Researcher: The target is a DUF2092 domain-containing protein from an Ignavibacteria bacterium: MSKKSIKLILKTLLLSVVFSGNAFSQIDSSAVSILDSMSSVVTSLESCSFELTTEYDIYNTRFGLVKHSDKANVYLKAPDKFFINREGDKGNKEFYYDGKTIYYYSKDNNQYASMSAPPTIMETIDSIQNEYGIEFPASDIFYPDLVDEMLSNSDNLAYLGLTNADNKECHHIAGTNNEFAYQVWIAADGSFLPVKMVIVYTGKAGSPQYEATFRNWILNPELQGTMFDFIIPAGATKIKIIKK

The starting design is a 94-residue minibinder: NLEALAAELEALYQELVKSPASDDLEAFLERVEEILERYRESADDEEKYERIAERYRRRVNRMIMVKRNVEFKRKPLDESRFFRHIRRRFNNDD

Predicted complex (target, then binder):
Amino acid sequence: MSKKSIKLILKTLLLSVVFSGNAFSQIDSSAVSILDSMSSVVTSLESCSFELTTEYDIYNTRFGLVKHSDKANVYLKAPDKFFINREGDKGNKEFYYDGKTIYYYSKDNNQYASMSAPPTIMETIDSIQNEYGIEFPASDIFYPDLVDEMLSNSDNLAYLGLTNADNKECHHIAGTNNEFAYQVWIAADGSFLPVKMVIVYTGKAGSPQYEATFRNWILNPELQGTMFDFIIPAGATKIKIIKK
Amino acid sequence: NLEALAAELEALYQELVKSPASDDLEAFLERVEEILERYRESADDEEKYERIAERYRRRVNRMIMVKRNVEFKRKPLDESRFFRHIRRRFNNDD
């Protein structure tokens, strides 16, 4: 084997390593632009409503991944009011936030709880998740720093082009890191509203998935202030939610 | 008027998105401030004006960093808001 042949093999090997390219973060500016447009739309809303369908896996040692689902109707009035009606595997529940207090109401049991809350929607969602383990799926899209957080936690972020999701033409975006992979579908009709999100937790046993579908967006509706006020139903029993 | 401000800033942002990395991209930050100054005295809602200003300063700076291939500082996932509600569902020790 000549010296020229060895040099060519080494140069080819080095070029292959460079083209194998998994040593680089790859961030598409098109993906960032579309995500920024979505975030700008949703964070600029003074009020909104939508339907949210979720499906998620919980690992069970006997059966592997067990799928659960729920459906919610969400009503938000910035900065400090929300009403959420949630139905699904964990029962029929309502949440009322009036800017000072969040109320939980179990329709199945005619039971309610009240908890002090911070003065904004997003602080309240964080607070009750941290203190009580109460989760509001897909709320992360409403944080103003969503795209910064994506960039800080993604090895890859790519625009995959146009596709259909939930019978809508969508921009399709995918990102990865060493713990999970995610996809976002954003309406391609000029609204930039989120349509679907999927997260695959590749770093967990069985790679459990979470899926959210947004439907029936109403932007900046006139929402009556009394919608966010909890009125104790007749015969309702007050309960205390256990802190985590 | 704030609709005109947002529209002008969006047009500037889209111009940046199309700009090659070799351009003087930092000039876009100065142009954001020039546009903001032209609308400052006519803004009828100071809180909304400041929210629009912060949004576009952040968007323009972020797009410049992306085009310059600047690495973003990795956060520990337990300190990150990125899909936090969902991630906690899979960290069931809490």

How does it sit?

Modeller: Every structure and binding effect here is a model's prediction, untested by experiment. The binder's first and third helices lie against the target helix carrying Asp36. A loop then follows target residues 145–155, and the fourth helix covers strands bearing Phe180, Ile199 and Tyr201. Throughout, edited residues are the binder's, and their partners are the target's.

Researcher: What about Phe82 to Gln with His85 to Met?

Modeller: Phe82 nestles against Met150, Phe180 and Tyr182, while His85 hydrogen-bonds to Ser139 and the Phe136 backbone. Predicted affinity falls. The pose shifts, with Met85 reaching Met197 and Ile199 and Gln82 leaving the hydrophobic patch, which probably suits a polar amide poorly.

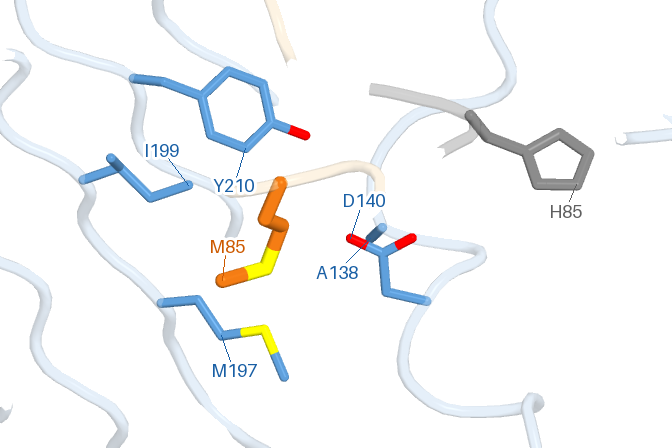
His85 to Met near target Met197 and Ile199, old binder overlaid on the new pose, with old side chains gray, new orange and target residues blue. Only one of the repeated predictions is pictured each time, with dashes for its possible hydrogen bonds; the text counts only contacts that most of the models share.

Researcher: Arg62 to Ser, Phe72 to Tyr and Phe82 to Trp?

Modeller: Arg62 forms salt bridges with Asp36 and Asp148, Phe72 touches Leu151, and Phe82 occupies its patch. This mutant is expected to be a much weaker binder. Its placement is uncertain, but serine cannot replace those bridges, and tryptophan may crowd the patch.

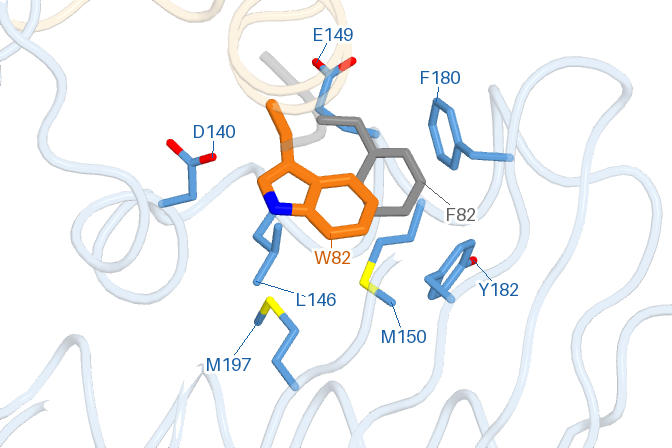
Phe82 to Trp near target Met150, Phe180 and Tyr182.

Researcher: Arg62 to Met and Asn91 to Val?

Modeller: Besides its bridges, Arg62 leans on Val147 and Leu151; Asn91 hydrogen-bonds to Lys204. The predicted effect is negative. Met62 keeps the hydrophobic contacts and Val91 merely grazes Lys204, so the lost polar bonds are the likely cost.

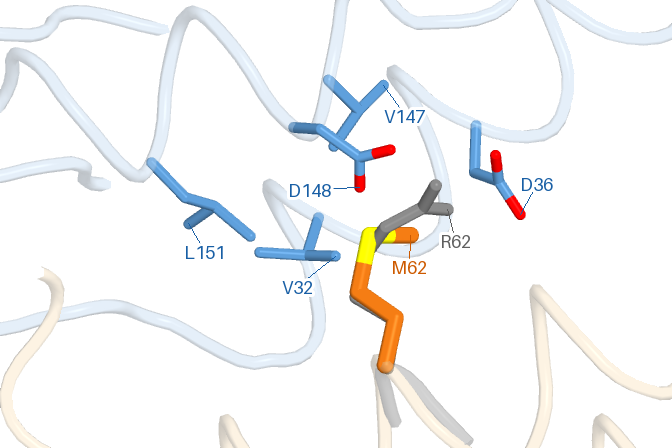
Arg62 to Met near target Asp36, Asp148 and Leu151.

Researcher: Ser80 to Ala and Ile86 to Val?

Modeller: Ser80 hydrogen-bonds to Glu149 and Asn153, and Ile86 touches Ile199 and Tyr210. Predicted affinity is about unchanged, so the starting design remains the current lead. Ala80 loses the bonds and Val86 keeps only Ile199, suggesting some tolerance at both positions.

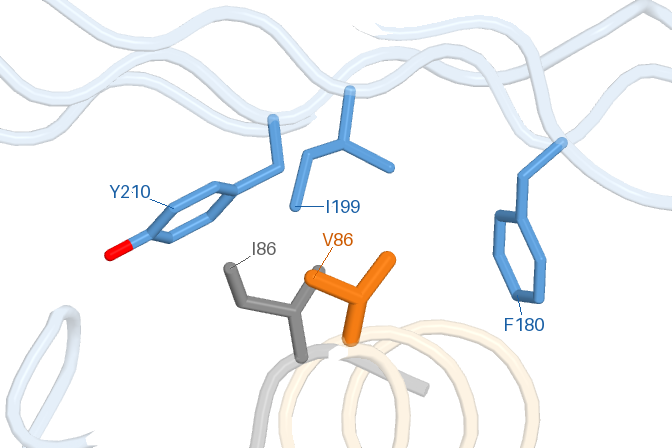
Ile86 to Val near target Ile199 and Tyr210.

Researcher: Arg62 to Asp, Arg81 to Lys and Ile86 to Val?

Modeller: Arg62 pairs with both aspartates, Arg81 with Asp145, and Ile86 meets Ile199. Predicted affinity falls sharply, and no reliable pose emerges. The other edits are conservative, so repulsion between Asp62 and the target's aspartates is the main suspect.

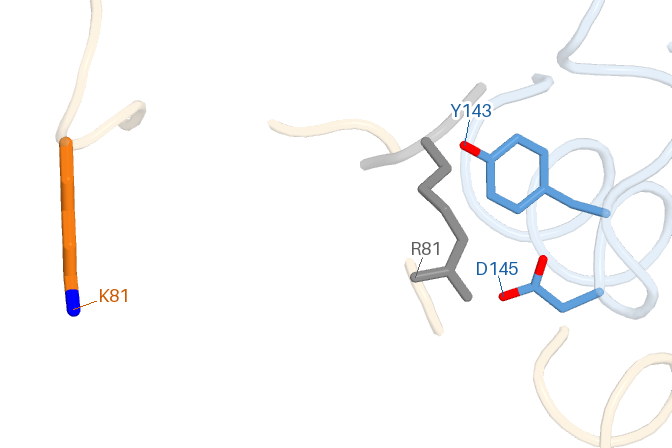
Arg81 to Lys near target Tyr143 and Asp145, overlaid on the earlier pose.

Researcher: Phe72 to Leu and Phe82 to Asp?

Modeller: Phe72 rests on Leu151, and Phe82 on Met150 and nearby aromatics. The predicted effect is strongly negative. In a shifted pose Leu72 retains Leu151, while Asp82 bonds to Asn153 but sits near Glu149, probably trading hydrophobic burial for repulsion.

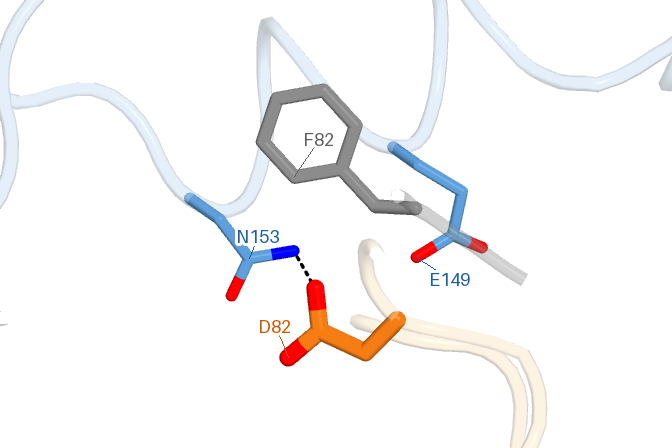
Phe82 to Asp near target Glu149 and Asn153, old binder overlaid on the new pose.

Researcher: Arg59 to Trp, Arg62 to Phe and Leu77 to Ile?

Modeller: Both arginines contact Asp36, and Leu77 touches Asn153, Glu179 and Phe180. A far weaker binder is expected. The pose is doubtful, but removing positive charge beside Asp36 could explain it.

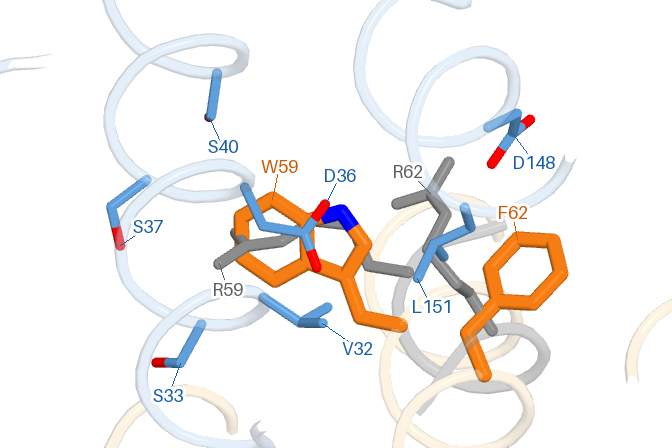
Arg62 to Phe and Arg59 to Trp near target Asp36 and Asp148.

Researcher: Arg62 to His, Leu77 to Asn and Asp94 to Gln?

Modeller: Arg62 bridges the aspartates, Leu77 meets Phe180, and Asp94 has no lasting partner. Predicted affinity drops steeply, without a trustworthy pose. Histidine is shorter and mostly neutral, so it probably cannot stand in for arginine.

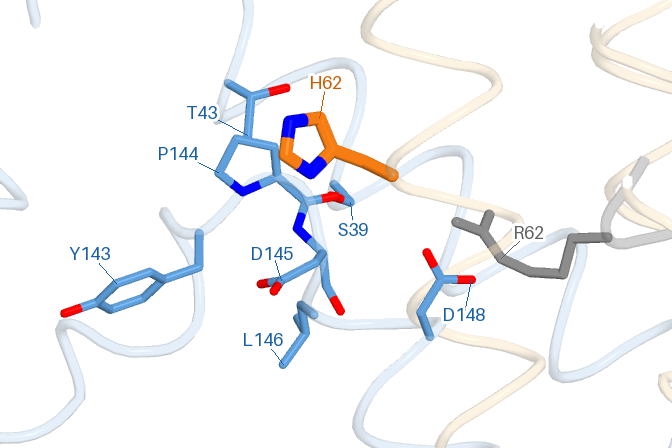
Arg62 to His near target Asp145 and Asp148, overlaid on the earlier pose.

Researcher: Tyr13 to Asp, Arg62 to Trp and Phe83 to Tyr?

Modeller: Tyr13 and Arg62 both bond to Asp36, while Phe83 lies among Phe180, Tyr182, Met197 and Ile199. This is expected to be a weaker binder. Asp13 bonds to Ser33, and Tyr83 moves toward Asn177, leaving much of the patch. Trp62 covers Val147 and Leu151 and hydrogen-bonds to Asp148, perhaps partly offsetting the missing charge.

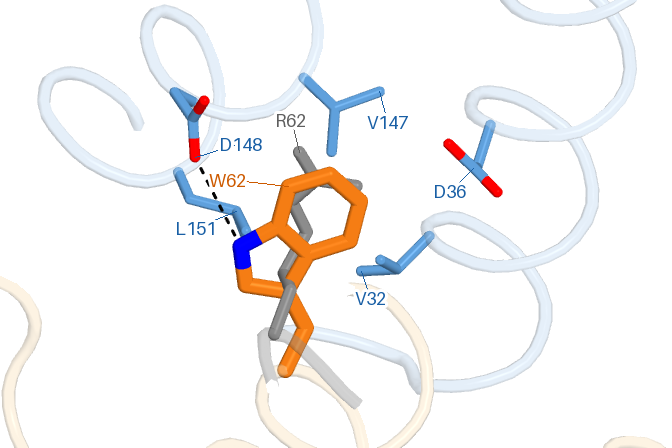
Arg62 to Trp near target Val147, Asp148 and Leu151.

Researcher: Arg62 to Gln and Phe83 to Glu?

Modeller: Arg62 holds the aspartates, and Phe83 the hydrophobic strand surface. The predicted effect is large and negative, with the placement unresolved. Gln62 lacks the charge, and Glu83 would bring an acid near Asp140; either could hurt.

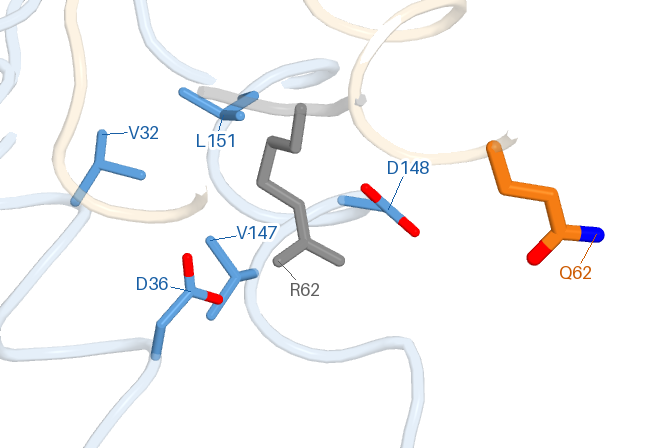
Arg62 to Gln near target Asp36 and Asp148, overlaid on the earlier pose.

Researcher: Arg58 to Glu, Lys75 to Glu and Phe90 to Ile?

Modeller: Arg58 pairs with Asp148, Lys75 with Glu149, and Phe90 touches Tyr201, Lys204 and Pro208. Predicted affinity plunges. No dependable pose is found, but the charge reversals plausibly turn attraction into repulsion.

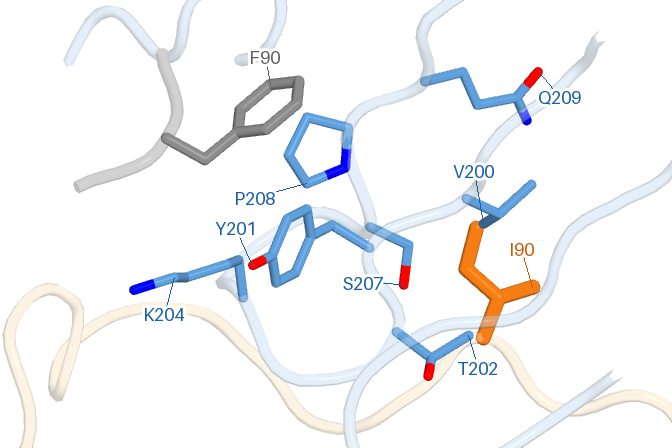
Phe90 to Ile near target Tyr201 and Pro208, overlaid on the earlier pose.

Researcher: Ser80 to Asn and Phe90 to Val?

Modeller: Ser80 bonds to Glu149 and Asn153, and Phe90 spreads from Tyr201 to Gln209. Predicted affinity rises, making this the current lead. The pose shifts, and Val90 keeps only Pro208. Asn80 bonds to Ser152, Asn153 and the Glu149 backbone, which may anchor the loop better, though neither edit is isolated.

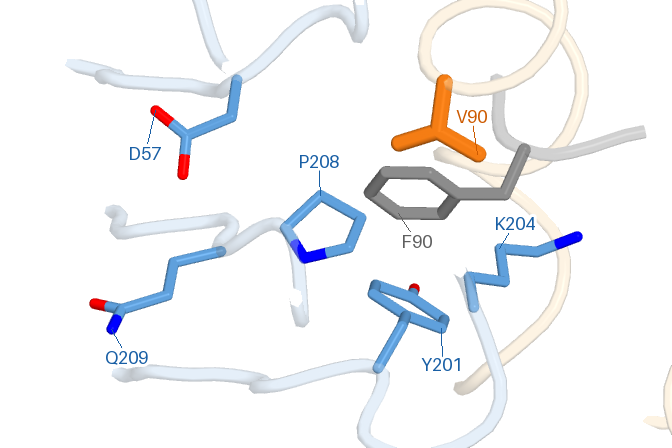
Phe90 to Val near target Tyr201 and Pro208.

Researcher: Asn80 to His and His85 to Arg?

Modeller: Asn80 has that network, and His85 now bonds to Asp140 and touches Tyr210. The predicted effect is negative. His80 keeps similar partners and Arg85 gains salt bridges to Asp126 and Asp140, so the contacts don't readily explain it.

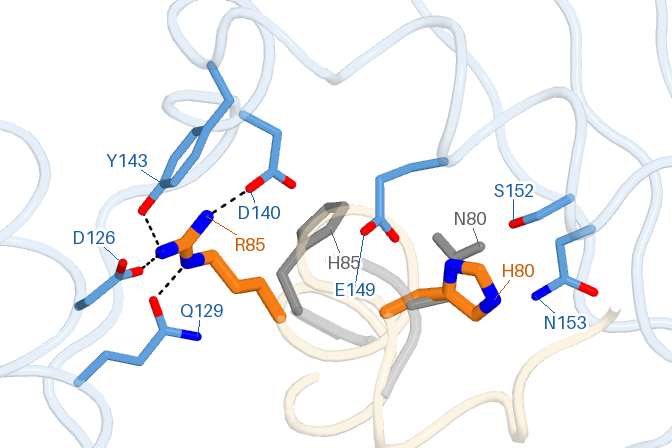
His85 to Arg and Asn80 to His near target Asp126, Asp140 and Asn153.

Researcher: Glu26 to Val, Arg81 to Asn and Phe82 to Asn?

Modeller: Glu26 has no steady partner, Arg81 pairs with Asp145, and Phe82 now contacts Leu146, Met150, Met197 and Ile199. Expect a much weaker binder. The pose shifts, Asn81 loses contact and Asn82 moves to Tyr201, probably sacrificing both an electrostatic and a hydrophobic anchor.

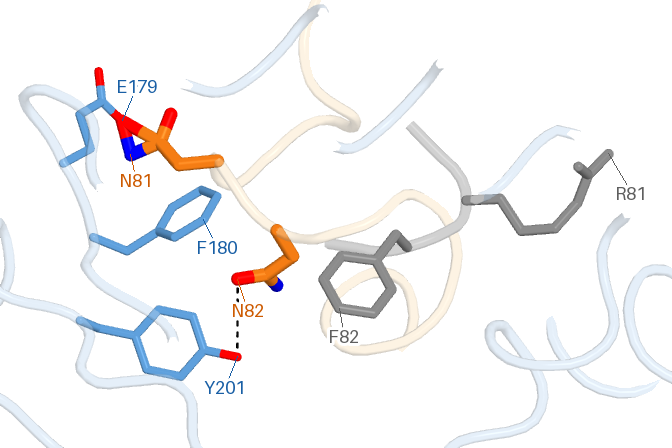
Phe82 to Asn and Arg81 to Asn with target Phe180 and Tyr201, old binder overlaid on the new pose.

Researcher: Glu71 to Tyr and Arg74 to Glu?

Modeller: Glu71 skims Asn22, while Arg74 pairs with Asp155 and bonds to the Ser152 backbone. Predicted affinity holds about level, and the current lead stays. In a shifted pose, Tyr71 gains Asp148 and Leu151, possibly offsetting repulsion between Glu74 and Asp155.

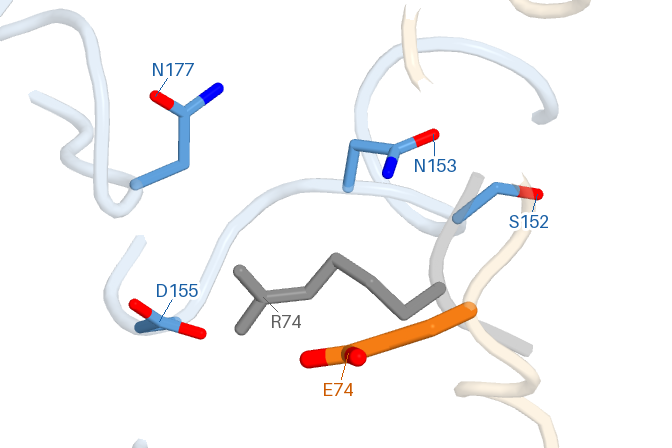
Arg74 to Glu near target Ser152 and Asp155.

Researcher: Ile86 to Ala, Arg87 to Tyr and Arg89 to Lys?

Modeller: Ile86 touches Tyr201 and Tyr210, Arg87 now lacks a steady partner, and Arg89 bonds to Tyr56 and Glu135. This is expected to be a stronger binder and becomes the current lead. Ala86 keeps both tyrosines, and Tyr87 lies against Tyr201 with a backbone hydrogen bond. Lys89 meets Tyr56 and Tyr210, despite the target's nearby Arg86. A closer fit to these aromatics may explain the combined gain.

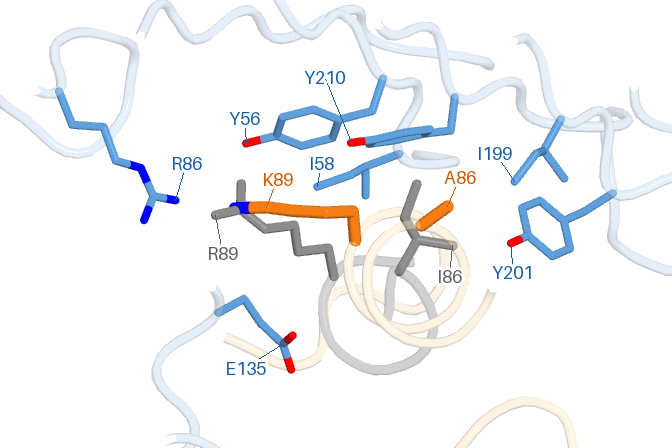
Arg89 to Lys and Ile86 to Ala near target Tyr56, Tyr201 and Tyr210.

Researcher: Arg51 to Lys, Asn69 to Leu and Asp94 to Ser?

Modeller: Only Asp94 makes contact, brushing Lys90 and Gly133. Predicted affinity falls. No new side chain engages steadily, and the binder's Arg74 loses its bond to Ser152, so the effect may be indirect.

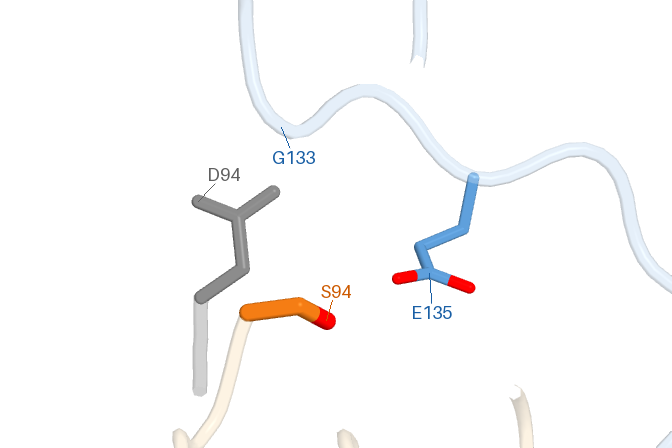
Asp94 to Ser near target Gly133 and Glu135.

Researcher: Arg68 to Asn, Asn69 to Leu and Asp94 to Ser?

Modeller: Arg68 and Asn69 lack steady partners, and Asp94 is peripheral. The predicted effect is negative. Ser94 just brushes Gly133, and the contacts offer little explanation. The edits shared with the previous mutant are suspects, but remain unseparated.

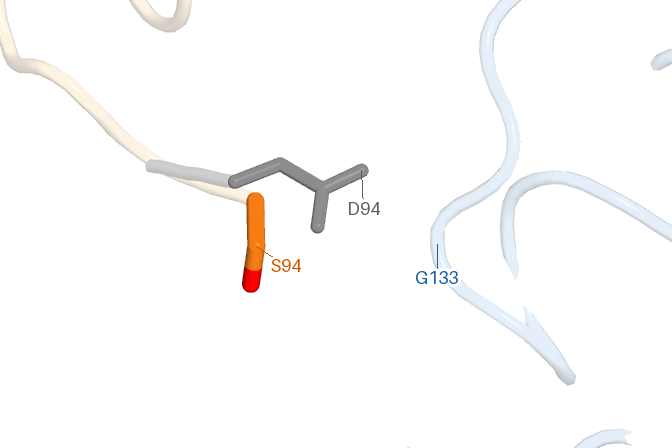
Asp94 to Ser near target Gly133.

Researcher: Which design is best overall?

Modeller: The one carrying Ser80 to Asn, Ile86 to Ala, Arg87 to Tyr, Arg89 to Lys and Phe90 to Val. It has a confidently modelled interface and is predicted to bind far more strongly than the starting design: NLEALAAELEALYQELVKSPASDDLEAFLERVEEILERYRESADDEEKYERIAERYRRRVNRMIMVKRNVEFKRKPLDENRFFRHAYRKVNNDD

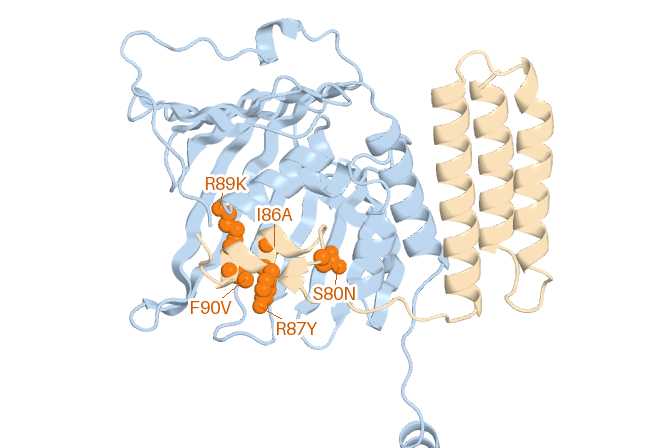
The final complex, target pale blue and binder pale orange, with changed side chains as orange spheres.

Researcher: What does this target want from a binder?

Modeller: The predictions favor positive charge facing its acidic residues, especially binder Arg62 between Asp36 and Asp148, with Lys75 beside Glu149. They favor phenylalanines at binder positions 82 and 83, covering the hydrophobic surface around Met150, Phe180 and Ile199. Binder Asn80 supplies hydrogen bonds around Ser152 and Asn153. Near the target's Tyr201, Tyr210 and Pro208, the favored combination is small nonpolar residues at binder positions 86 and 90, with Tyr87 and Lys89.

Although edits always came in groups, the predictions argue against replacing Arg62, putting polar or acidic side chains at 82 and 83, or reversing the charges facing Asp148 and Glu149. Extra salt bridges alone do not guarantee higher predicted affinity.